Student: Our target is UPF0213 protein HQ_3675A from Haloquadratum walsbyi: MNDYHYVYIVECSDESLYTGYTTDVERRVREHNAGEGAKYTRGRTPVQLVHFECFDTRSAALSREHEIKSYTREKKQQLAEEGTDINQP

The starting design is an antibody Fv: VH: QVQLVQSGAEVKKPGASVKVSCKASGYTFTDYRINWMRQAPGQGLEWMGWIDPKKGKTTYADKFQGRVTFTLDTSISTAYMELSRLRSDDTAVYYCARLWNIRALDLDNRDIWGQGTLVTVSS VL: DVVMTQSPLSLPVTLGQPASISCRSSQSLLGPSNNNYLHWYLQKPGQSPQLLIYLALIRESGVPDRFSGSGSGTDFTLKISRVEAEDVGVYYCMQTKQRPYTFGQGTKLEIK

Co-folded model of the target and the binder:
Amino acid sequence: MNDYHYVYIVECSDESLYTGYTTDVERRVREHNAGEGAKYTRGRTPVQLVHFECFDTRSAALSREHEIKSYTREKKQQLAEEGTDINQP
Amino acid sequence: QVQLVQSGAEVKKPGASVKVSCKASGYTFTDYRINWMRQAPGQGLEWMGWIDPKKGKTTYADKFQGRVTFTLDTSISTAYMELSRLRSDDTAVYYCARLWNIRALDLDNRDIWGQGTLVTVSS
Amino acid sequence: DVVMTQSPLSLPVTLGQPASISCRSSQSLLGPSNNNYLHWYLQKPGQSPQLLIYLALIRESGVPDRFSGSGSGTDFTLKISRVEAEDVGVYYCMQTKQRPYTFGQGTKLEIK
Repeated sequence: MNDYHYVYIVECSDESLYTGYTTDVERRVREHNAGEGAKYTRGRTPVQLVHFECFDTRSAALSREHEIKSYTREKKQQLAEEGTDINQP
Repeated sequence: QVQLVQSGAEVKKPGASVKVSCKASGYTFTDYRINWMRQAPGQGLEWMGWIDPKKGKTTYADKFQGRVTFTLDTSISTAYMELSRLRSDDTAVYYCARLWNIRALDLDNRDIWGQGTLVTVSS
Repeated sequence: DVVMTQSPLSLPVTLGQPASISCRSSQSLLGPSNNNYLHWYLQKPGQSPQLLIYLALIRESGVPDRFSGSGSGTDFTLKISRVEAEDVGVYYCMQTKQRPYTFGQGTKLEIK
């Protein structure tokens, strides 16, 4: 049993960007949209997944989450927009 | 159900052209690119390029630039691949595919491939 | 172009035994978003290719958990923990890091 670890970014209804960690991106987005997610995203639903990264270990994912949370909105937006061709082959 | 259905097999002479259709159903056609691949008999897969239905943008692998054209008819959710100046080494099964997409509206990142279209080029 | 090299090209396996397929790229497939743009496909006899693993690690929906992907950069591995009869076919790795997208030569898995 090998759980995947994800760092993700959602775009909120007010176009703000929220970064999180999860083991299941689809479930977590559903939680946000049901008002059961983070305090920040409550009142800013619906949210849309705009970026994720997959890691073999929880520690690597959490380290990356911490790094991305320190980014400016512009840098998070650049990250979400990079590799449009790569993200949709 | 989501599917891509391709036109039937073709037999062509060297120097002719072939146009293969790929009809999409079960999803929003304009949200996803259509990729084209081919596979010569007993050989591996080769990417030919893609077309973006939303903007009509095309990308062709250099090997096929100048001989292949991707088009679409969004009113019937159909993509087309036309290959001109056919040679015997163009004999292959041609596939259209909607490949995975990290930014899809749902998180079901499914690849969907057409059933393939055999194009035989013989003198 | 990014050259994708698979090994072995032929892989006879006894039912219920593990199998492992290697894929090596001529350039790093690690993208600016810290994902590896390496994907694994299975083409069963007489069928279109089907996606098994994308971004090196993630199983496609409906793919049994006996399939797993690993690796980063230029070296990648697909593992099957216990081979079943339905796993017969040709396995391809594919990169989408840069155009043209390229496939490995294929690994034919057979039950011996």

How does it sit on the target?

Tutor: Every structure and binding effect here is computed, not measured. Numbering is sequential along each chain; binder residues carry VH or VL, and the rest are the target's.

VH holds the target's tail, D85 to P89, where VH R33 and VL R99 form salt bridges with D85. VH R103 hydrogen-bonds to the backbone of V50 and A80. VL L55, VL L57 and VL I58 cover a patch around Y4, Y6, F52 and C54.

Student: What does VH R33Y+W100L+L107S do?

Tutor: It comes out ahead in the prediction and becomes the working design. VH Y33 rests against Q88 and P89, giving up the D85 salt bridge. The smaller VH L100 loses tryptophan's packing on N87 and P89, while VH S107 just grazes E26. The pose shifts, and VH L105 meets F52. This round alone cannot say which change helps.

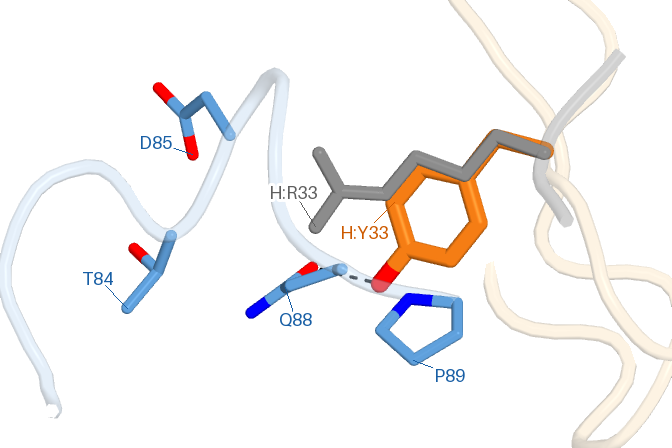
VH R33Y, with the old side chain in gray, the new in orange, and target T84, D85, Q88 and P89 in blue. Each close-up shows one of several predicted models, with close polar atoms joined by dashes; the text follows the consensus of the predictions, so the two can differ.

Student: And VH Y33L+N101H with VL Y101E?

Tutor: That is predicted to destabilize the complex. VH L33 lies against N87 and Q88 instead of Q88 and P89, VH H101 trades packing on N87 for a bond to its backbone, and VL E101 settles against I86. A carboxylate near the acidic tail may be costly, but the contacts show no clear cause.

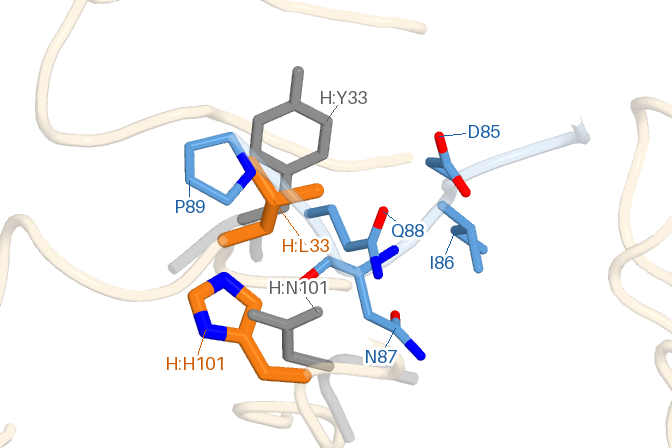
VH Y33L+N101H beside target residues D85 to P89.

Student: How about VH R103V+A104F with VL I58K?

Tutor: It comes out far behind in the prediction, with no reliable pose. Valine cannot reproduce the hydrogen bonds from VH R103 to V50 and A80, phenylalanine adds bulk near F52, and lysine brings charge where VL I58 meets Y6 and C54. Any of these could contribute.

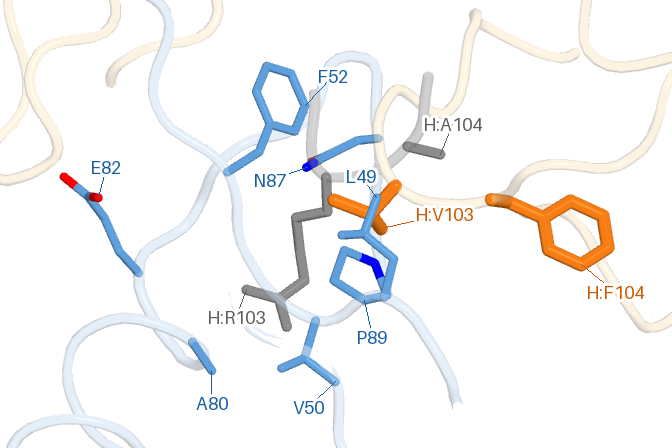
VH R103V+A104F with target V50, F52 and A80.

Student: What happens with VH D106S+S107G and VL P32S?

Tutor: The prediction is about level, so the working design stays. Both VH positions still only skim the target around E26, and VL S32 loses proline's packing on E82. In the shifted pose, new contacts with the tail may offset the losses.

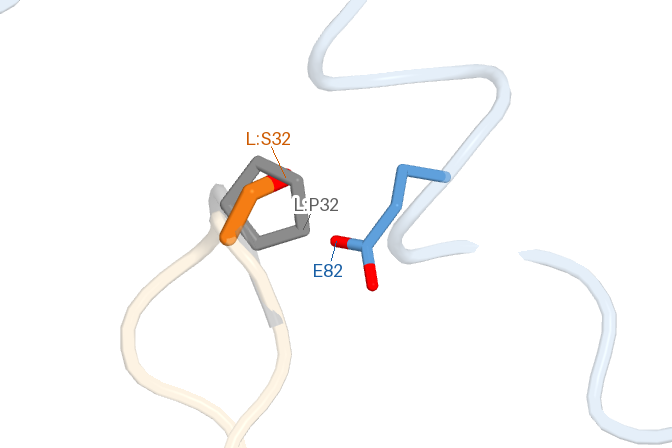
VL P32S next to target E82.

Student: What about VL L57R alone?

Tutor: Predicted stability is essentially unchanged, and the change is not kept. Arginine retains the backbone hydrogen bond to Y4 and the C54 contact, loses F55, and forms a salt bridge with D56 as the pose shifts. Surface charge pairs often gain little because water already solvates them well.

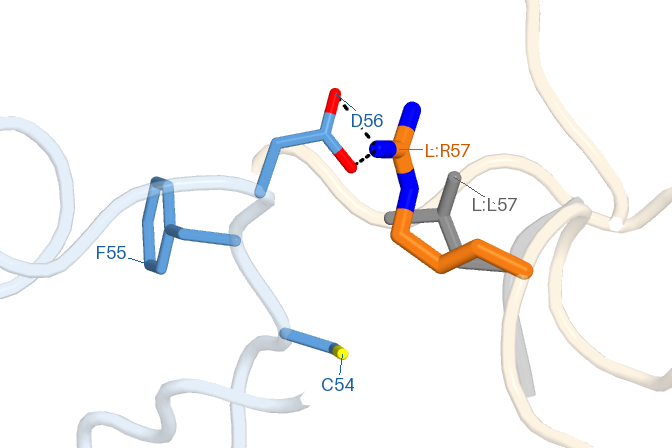
VL L57R with target C54, F55 and D56.

Student: And VL S33K+N34M+R99Y?

Tutor: This is predicted to destabilize the complex greatly, leaving no trustworthy pose. In the working design, VL S33 hydrogen-bonds to E82 and VL R99 pairs with D85, while VL N34 makes only glancing contact. Losing the small hydroxyl side chain or the salt bridge plausibly matters, but the effects are not separated.

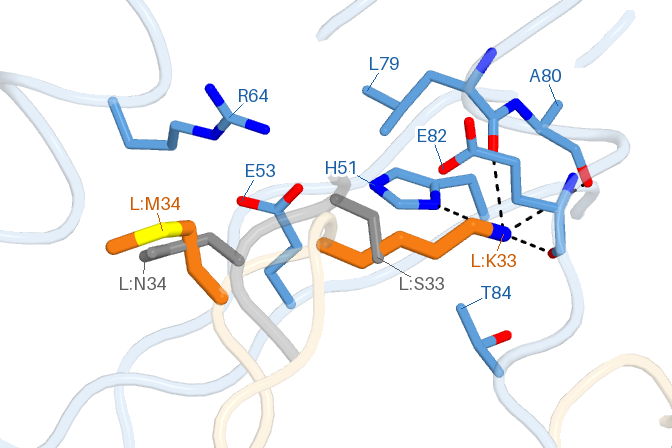
VL S33K+N34M near target E53, R64 and E82.

Student: How does VH L100Y fare?

Tutor: It falls behind in the prediction. Leucine only brushes I86, and tyrosine only brushes P89. Elsewhere, VH D52 comes close to the like-charged D85, and packing on F52 and I86 is lost. The larger ring may therefore act indirectly, by rearranging its neighbors.

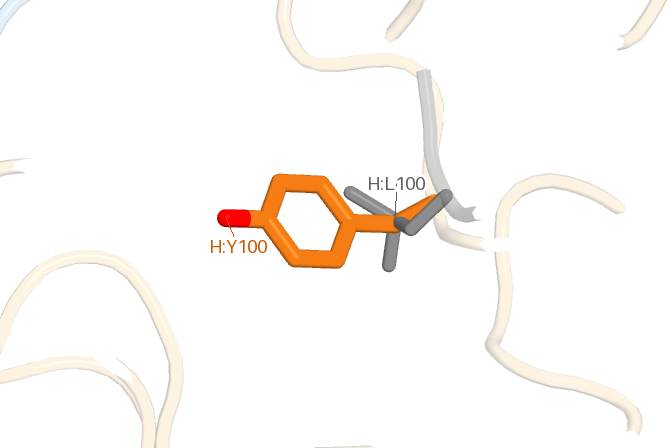
VH L100Y, with no target residue close enough to draw.

Student: What does VL T96M do?

Tutor: It makes no real difference to the prediction and is set aside. Methionine lies against I86 just as threonine does, suggesting that the longer side chain has little to add.

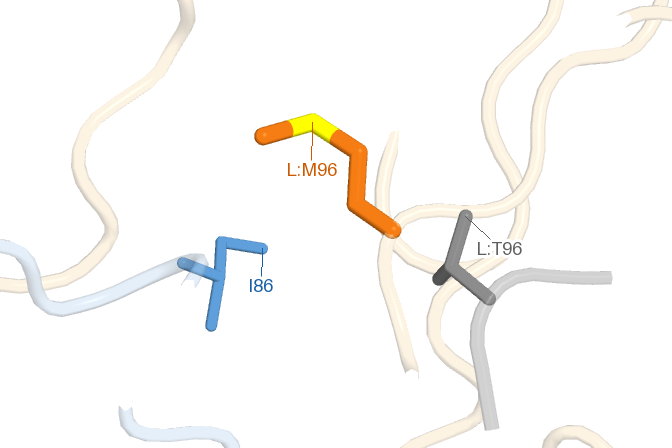
VL T96M beside target I86.

Student: And VH D31I?

Tutor: The prediction is a tie, so aspartate stays. It hardly reaches P89, and isoleucine makes no lasting contact. This position seems peripheral in the working design.

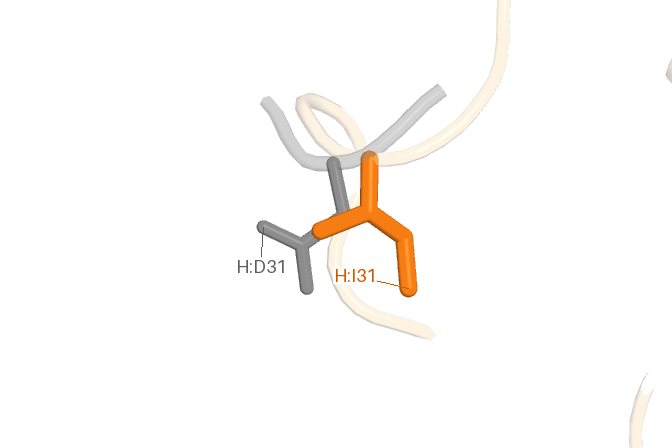
VH D31I, with no target residue within drawing range.

Student: What about VH L100I+R103Q with VL S33H?

Tutor: It lands far behind in the prediction, without a dependable pose. Glutamine lacks the charge and reach of VH R103 toward V50 and A80, and histidine puts a ring where VL S33 bonds to E82. Isoleucine also alters the branching at VH 100, near I86. None can be blamed alone.

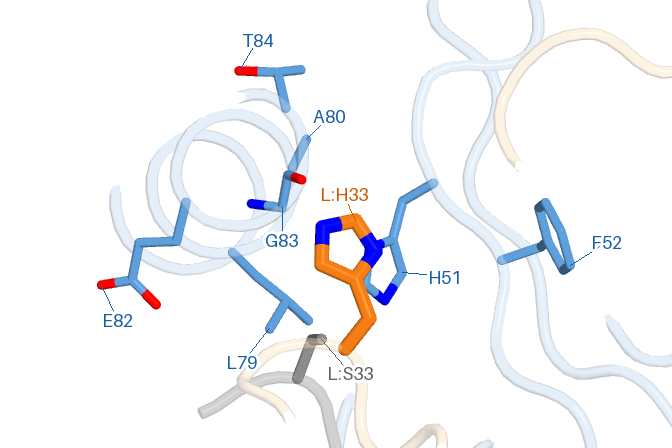
VL S33H among target H51, F52, A80 and E82.

Student: How does VL G31N+Y37L+R59M compare?

Tutor: The set is predicted to destabilize the complex. VL L37 loses tyrosine's hydrogen bond and packing with E82, a plausible cost. VL M59 keeps the backbone bond to Y4 but no longer leans on it, and VL N31 merely grazes G83. The pose also moves, blurring the cause.

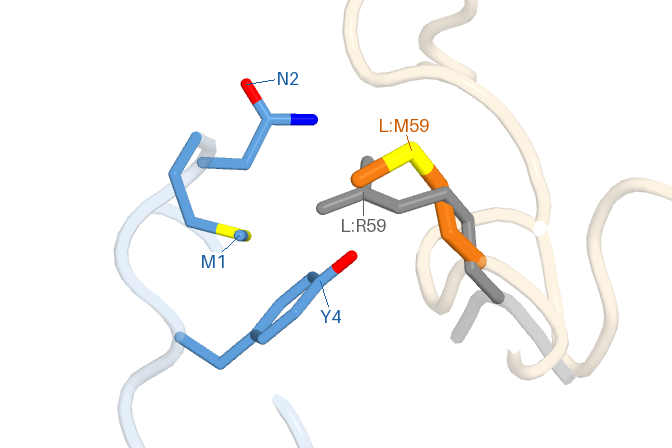
VL R59M with target M1, N2 and Y4.

Student: And VL I58L by itself?

Tutor: It comes out behind in the prediction. Isoleucine fits against Y6 and C54, whereas leucine meets Y4 instead. Next door, VL L57 loses C54 and VL R59 loses its backbone bond to Y4. Since the side chains are isomers, this patch appears sensitive to shape as well as hydrophobicity.

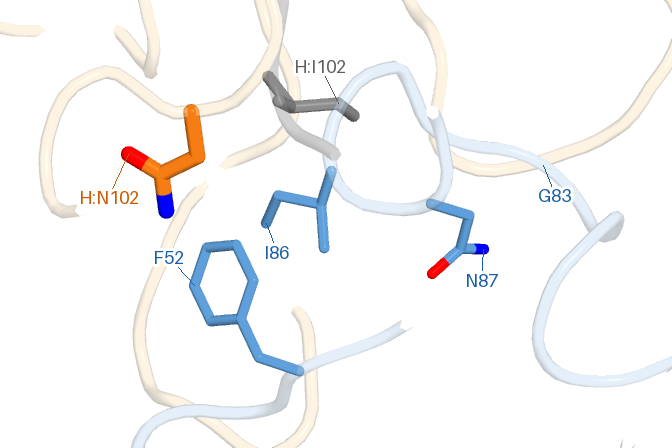
VL I58L with target Y4, Y6, F52 and C54.

Student: What comes of VH I102N with VL H39F+Y101R?

Tutor: The prediction puts it far behind, with no credible pose. Asparagine replaces the hydrophobic VH I102 against I86, and both VL changes alter side chains at the edge of that same residue. Disturbing the surroundings of I86 is one possible explanation.

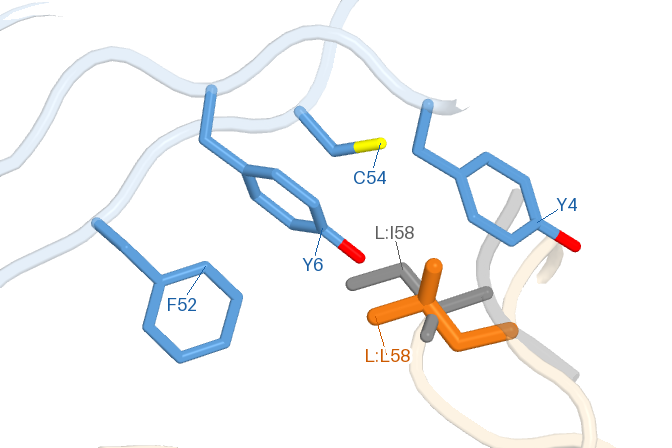
VH I102N with target F52, G83, I86 and N87.

Student: And VH W50R+N101Q+D106K?

Tutor: A large destabilization is predicted, and the pose is too uncertain to read. VH N101 originally rests on N87, while VH W50 and VH D106 lie at the fringes of D85 and E26. Adding positive charge near those acids is apparently not enough to make this combination work.

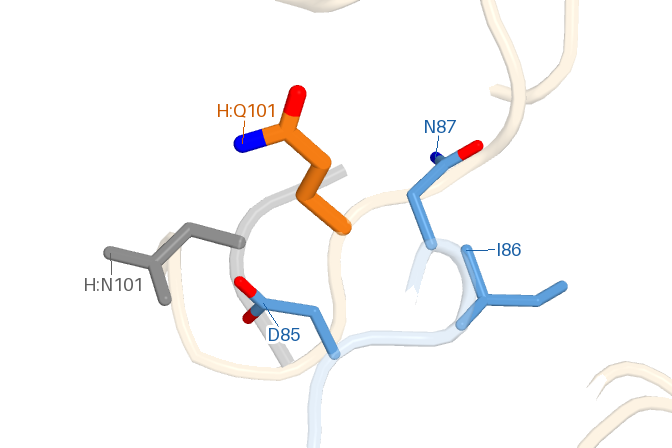
VH N101Q beside target D85, I86 and N87.

Student: What does VH Y33R do?

Tutor: It is predicted to stabilize the complex and joins the working design. The restored arginine keeps tyrosine's contact with P89 and regains the D85 salt bridge and the bond to Q88's backbone. A long, positive hydrogen-bond donor seems to suit this acidic tail. As the pose shifts, VH I102 also pairs backbone to backbone with N87. So the first round's gain appears to come from VH W100L+L107S.

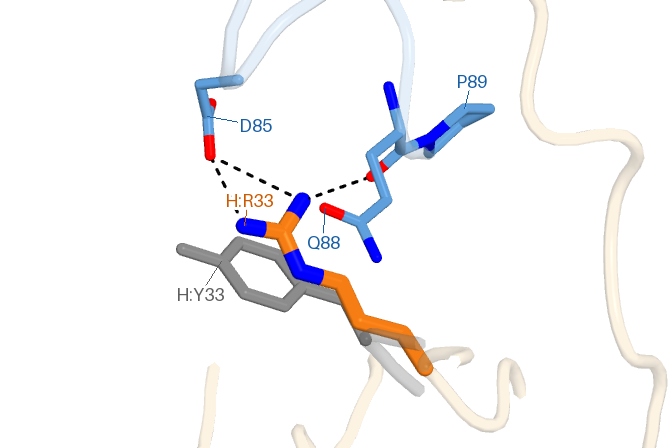
VH Y33R with target D85, Q88 and P89.

Student: How about VH L100M+N101G with VL G31R?

Tutor: That comes out behind in the prediction. VL R31 gains a salt bridge with E82, VH G101 exchanges Q88 packing for a backbone bond with N87, and VH M100 remains marginal. Meanwhile VH R33 loses its D85 salt bridge and VH I102 loses packing on F52 and N87, which may outweigh the gains.

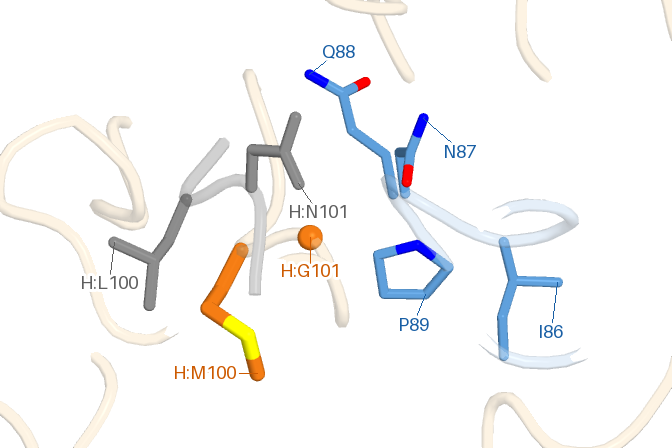
VH L100M+N101G along target residues I86 to P89.

Student: And VH R103N+L105P with VL I58L?

Tutor: It is predicted to destabilize the complex severely, and no clear pose emerges. The changes shorten VH R103, now against N87, and put a backbone-restricting proline where VH L105 meets E26, V29 and L49. VL I58L is unfavorable alone in an earlier round, though its share here is unknown.

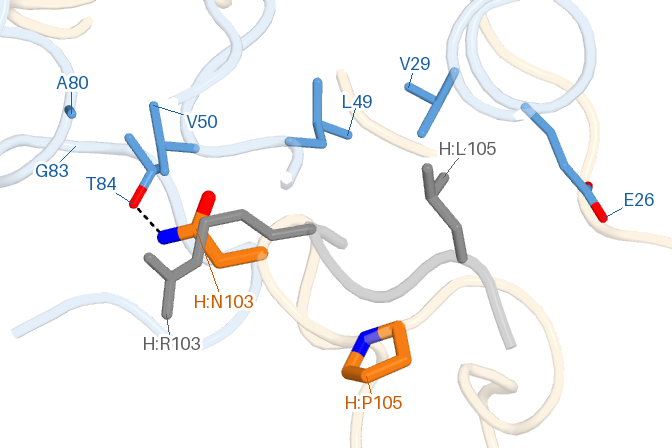
VH R103N+L105P with target E26, V29, L49, V50 and A80.

Student: What happens with VL P32D+L57R+Q98T?

Tutor: It comes out ahead in the prediction and becomes the working design. Where proline only skims E82 and I86, VL D32 makes backbone hydrogen bonds with R64 and E82, despite sitting near E82's like charge. VL R57 adds Y4 packing and the D56 salt bridge, and VL 98 stays out of contact. The pose shifts, and VH I102 lets go of N87. VL L57R alone is neutral in the earlier background, so the gain may depend on its companions or the new setting.

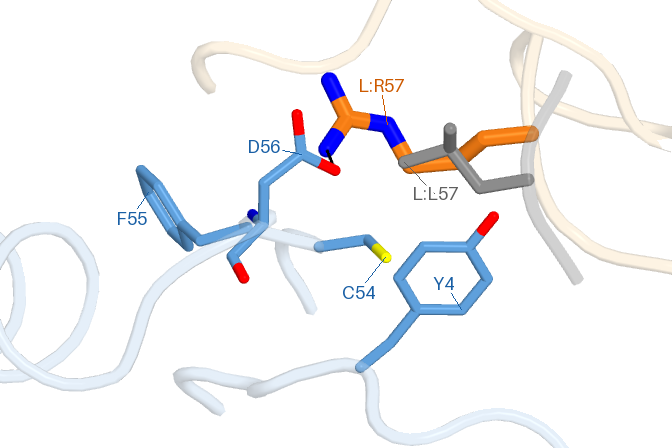
VL L57R with target Y4, C54, F55 and D56.

Student: Which design is best overall?

Tutor: This one, carrying VH W100L+L107S and VL P32D+L57R+Q98T. It comes out far ahead of the start in the prediction, with moderate confidence in the modelled interface: VH: QVQLVQSGAEVKKPGASVKVSCKASGYTFTDYRINWMRQAPGQGLEWMGWIDPKKGKTTYADKFQGRVTFTLDTSISTAYMELSRLRSDDTAVYYCARLLNIRALDSDNRDIWGQGTLVTVSS VL: DVVMTQSPLSLPVTLGQPASISCRSSQSLLGDSNNNYLHWYLQKPGQSPQLLIYLARIRESGVPDRFSGSGSGTDFTLKISRVEAEDVGVYYCMQTKTRPYTFGQGTKLEIK

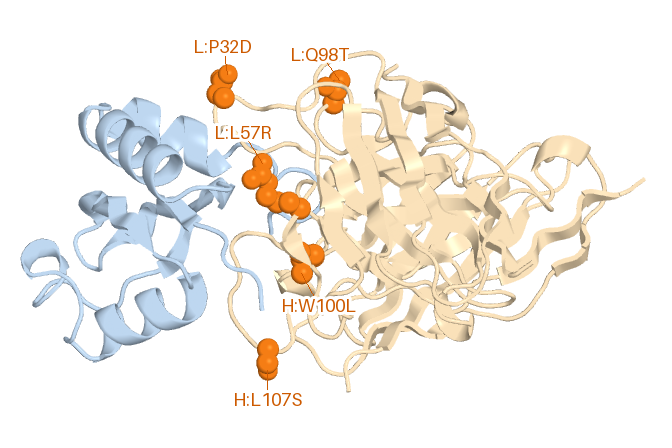
The whole final complex, with the target pale blue, the binder pale orange, and side chains that differ from the start as orange spheres.

Student: So what does this target want from a binder?

Tutor: The predictions favor positive charge and hydrogen-bond donors around D85. Arginine at VH 33 has the most direct support, with VL R99, VH W50 and VL Y101 alongside it. They also favor isoleucine over leucine at VL 58, against F52 and C54, and leucine over tyrosine at VH 100.

Evidence from combined changes is less certain. It favors keeping the long VH R103 for the backbone of V50 and A80, the hydrophobic VH L105 against V29 and L49, and the hydroxyl-bearing VL S33 and VL Y37 at E82. VL D32 and VL R57 are favored as part of a set.

The predictions argue against replacing several of the established contacts at once, and against assuming that an extra salt bridge pays for itself. A new contact seems worthwhile only if enough of the surrounding fit survives.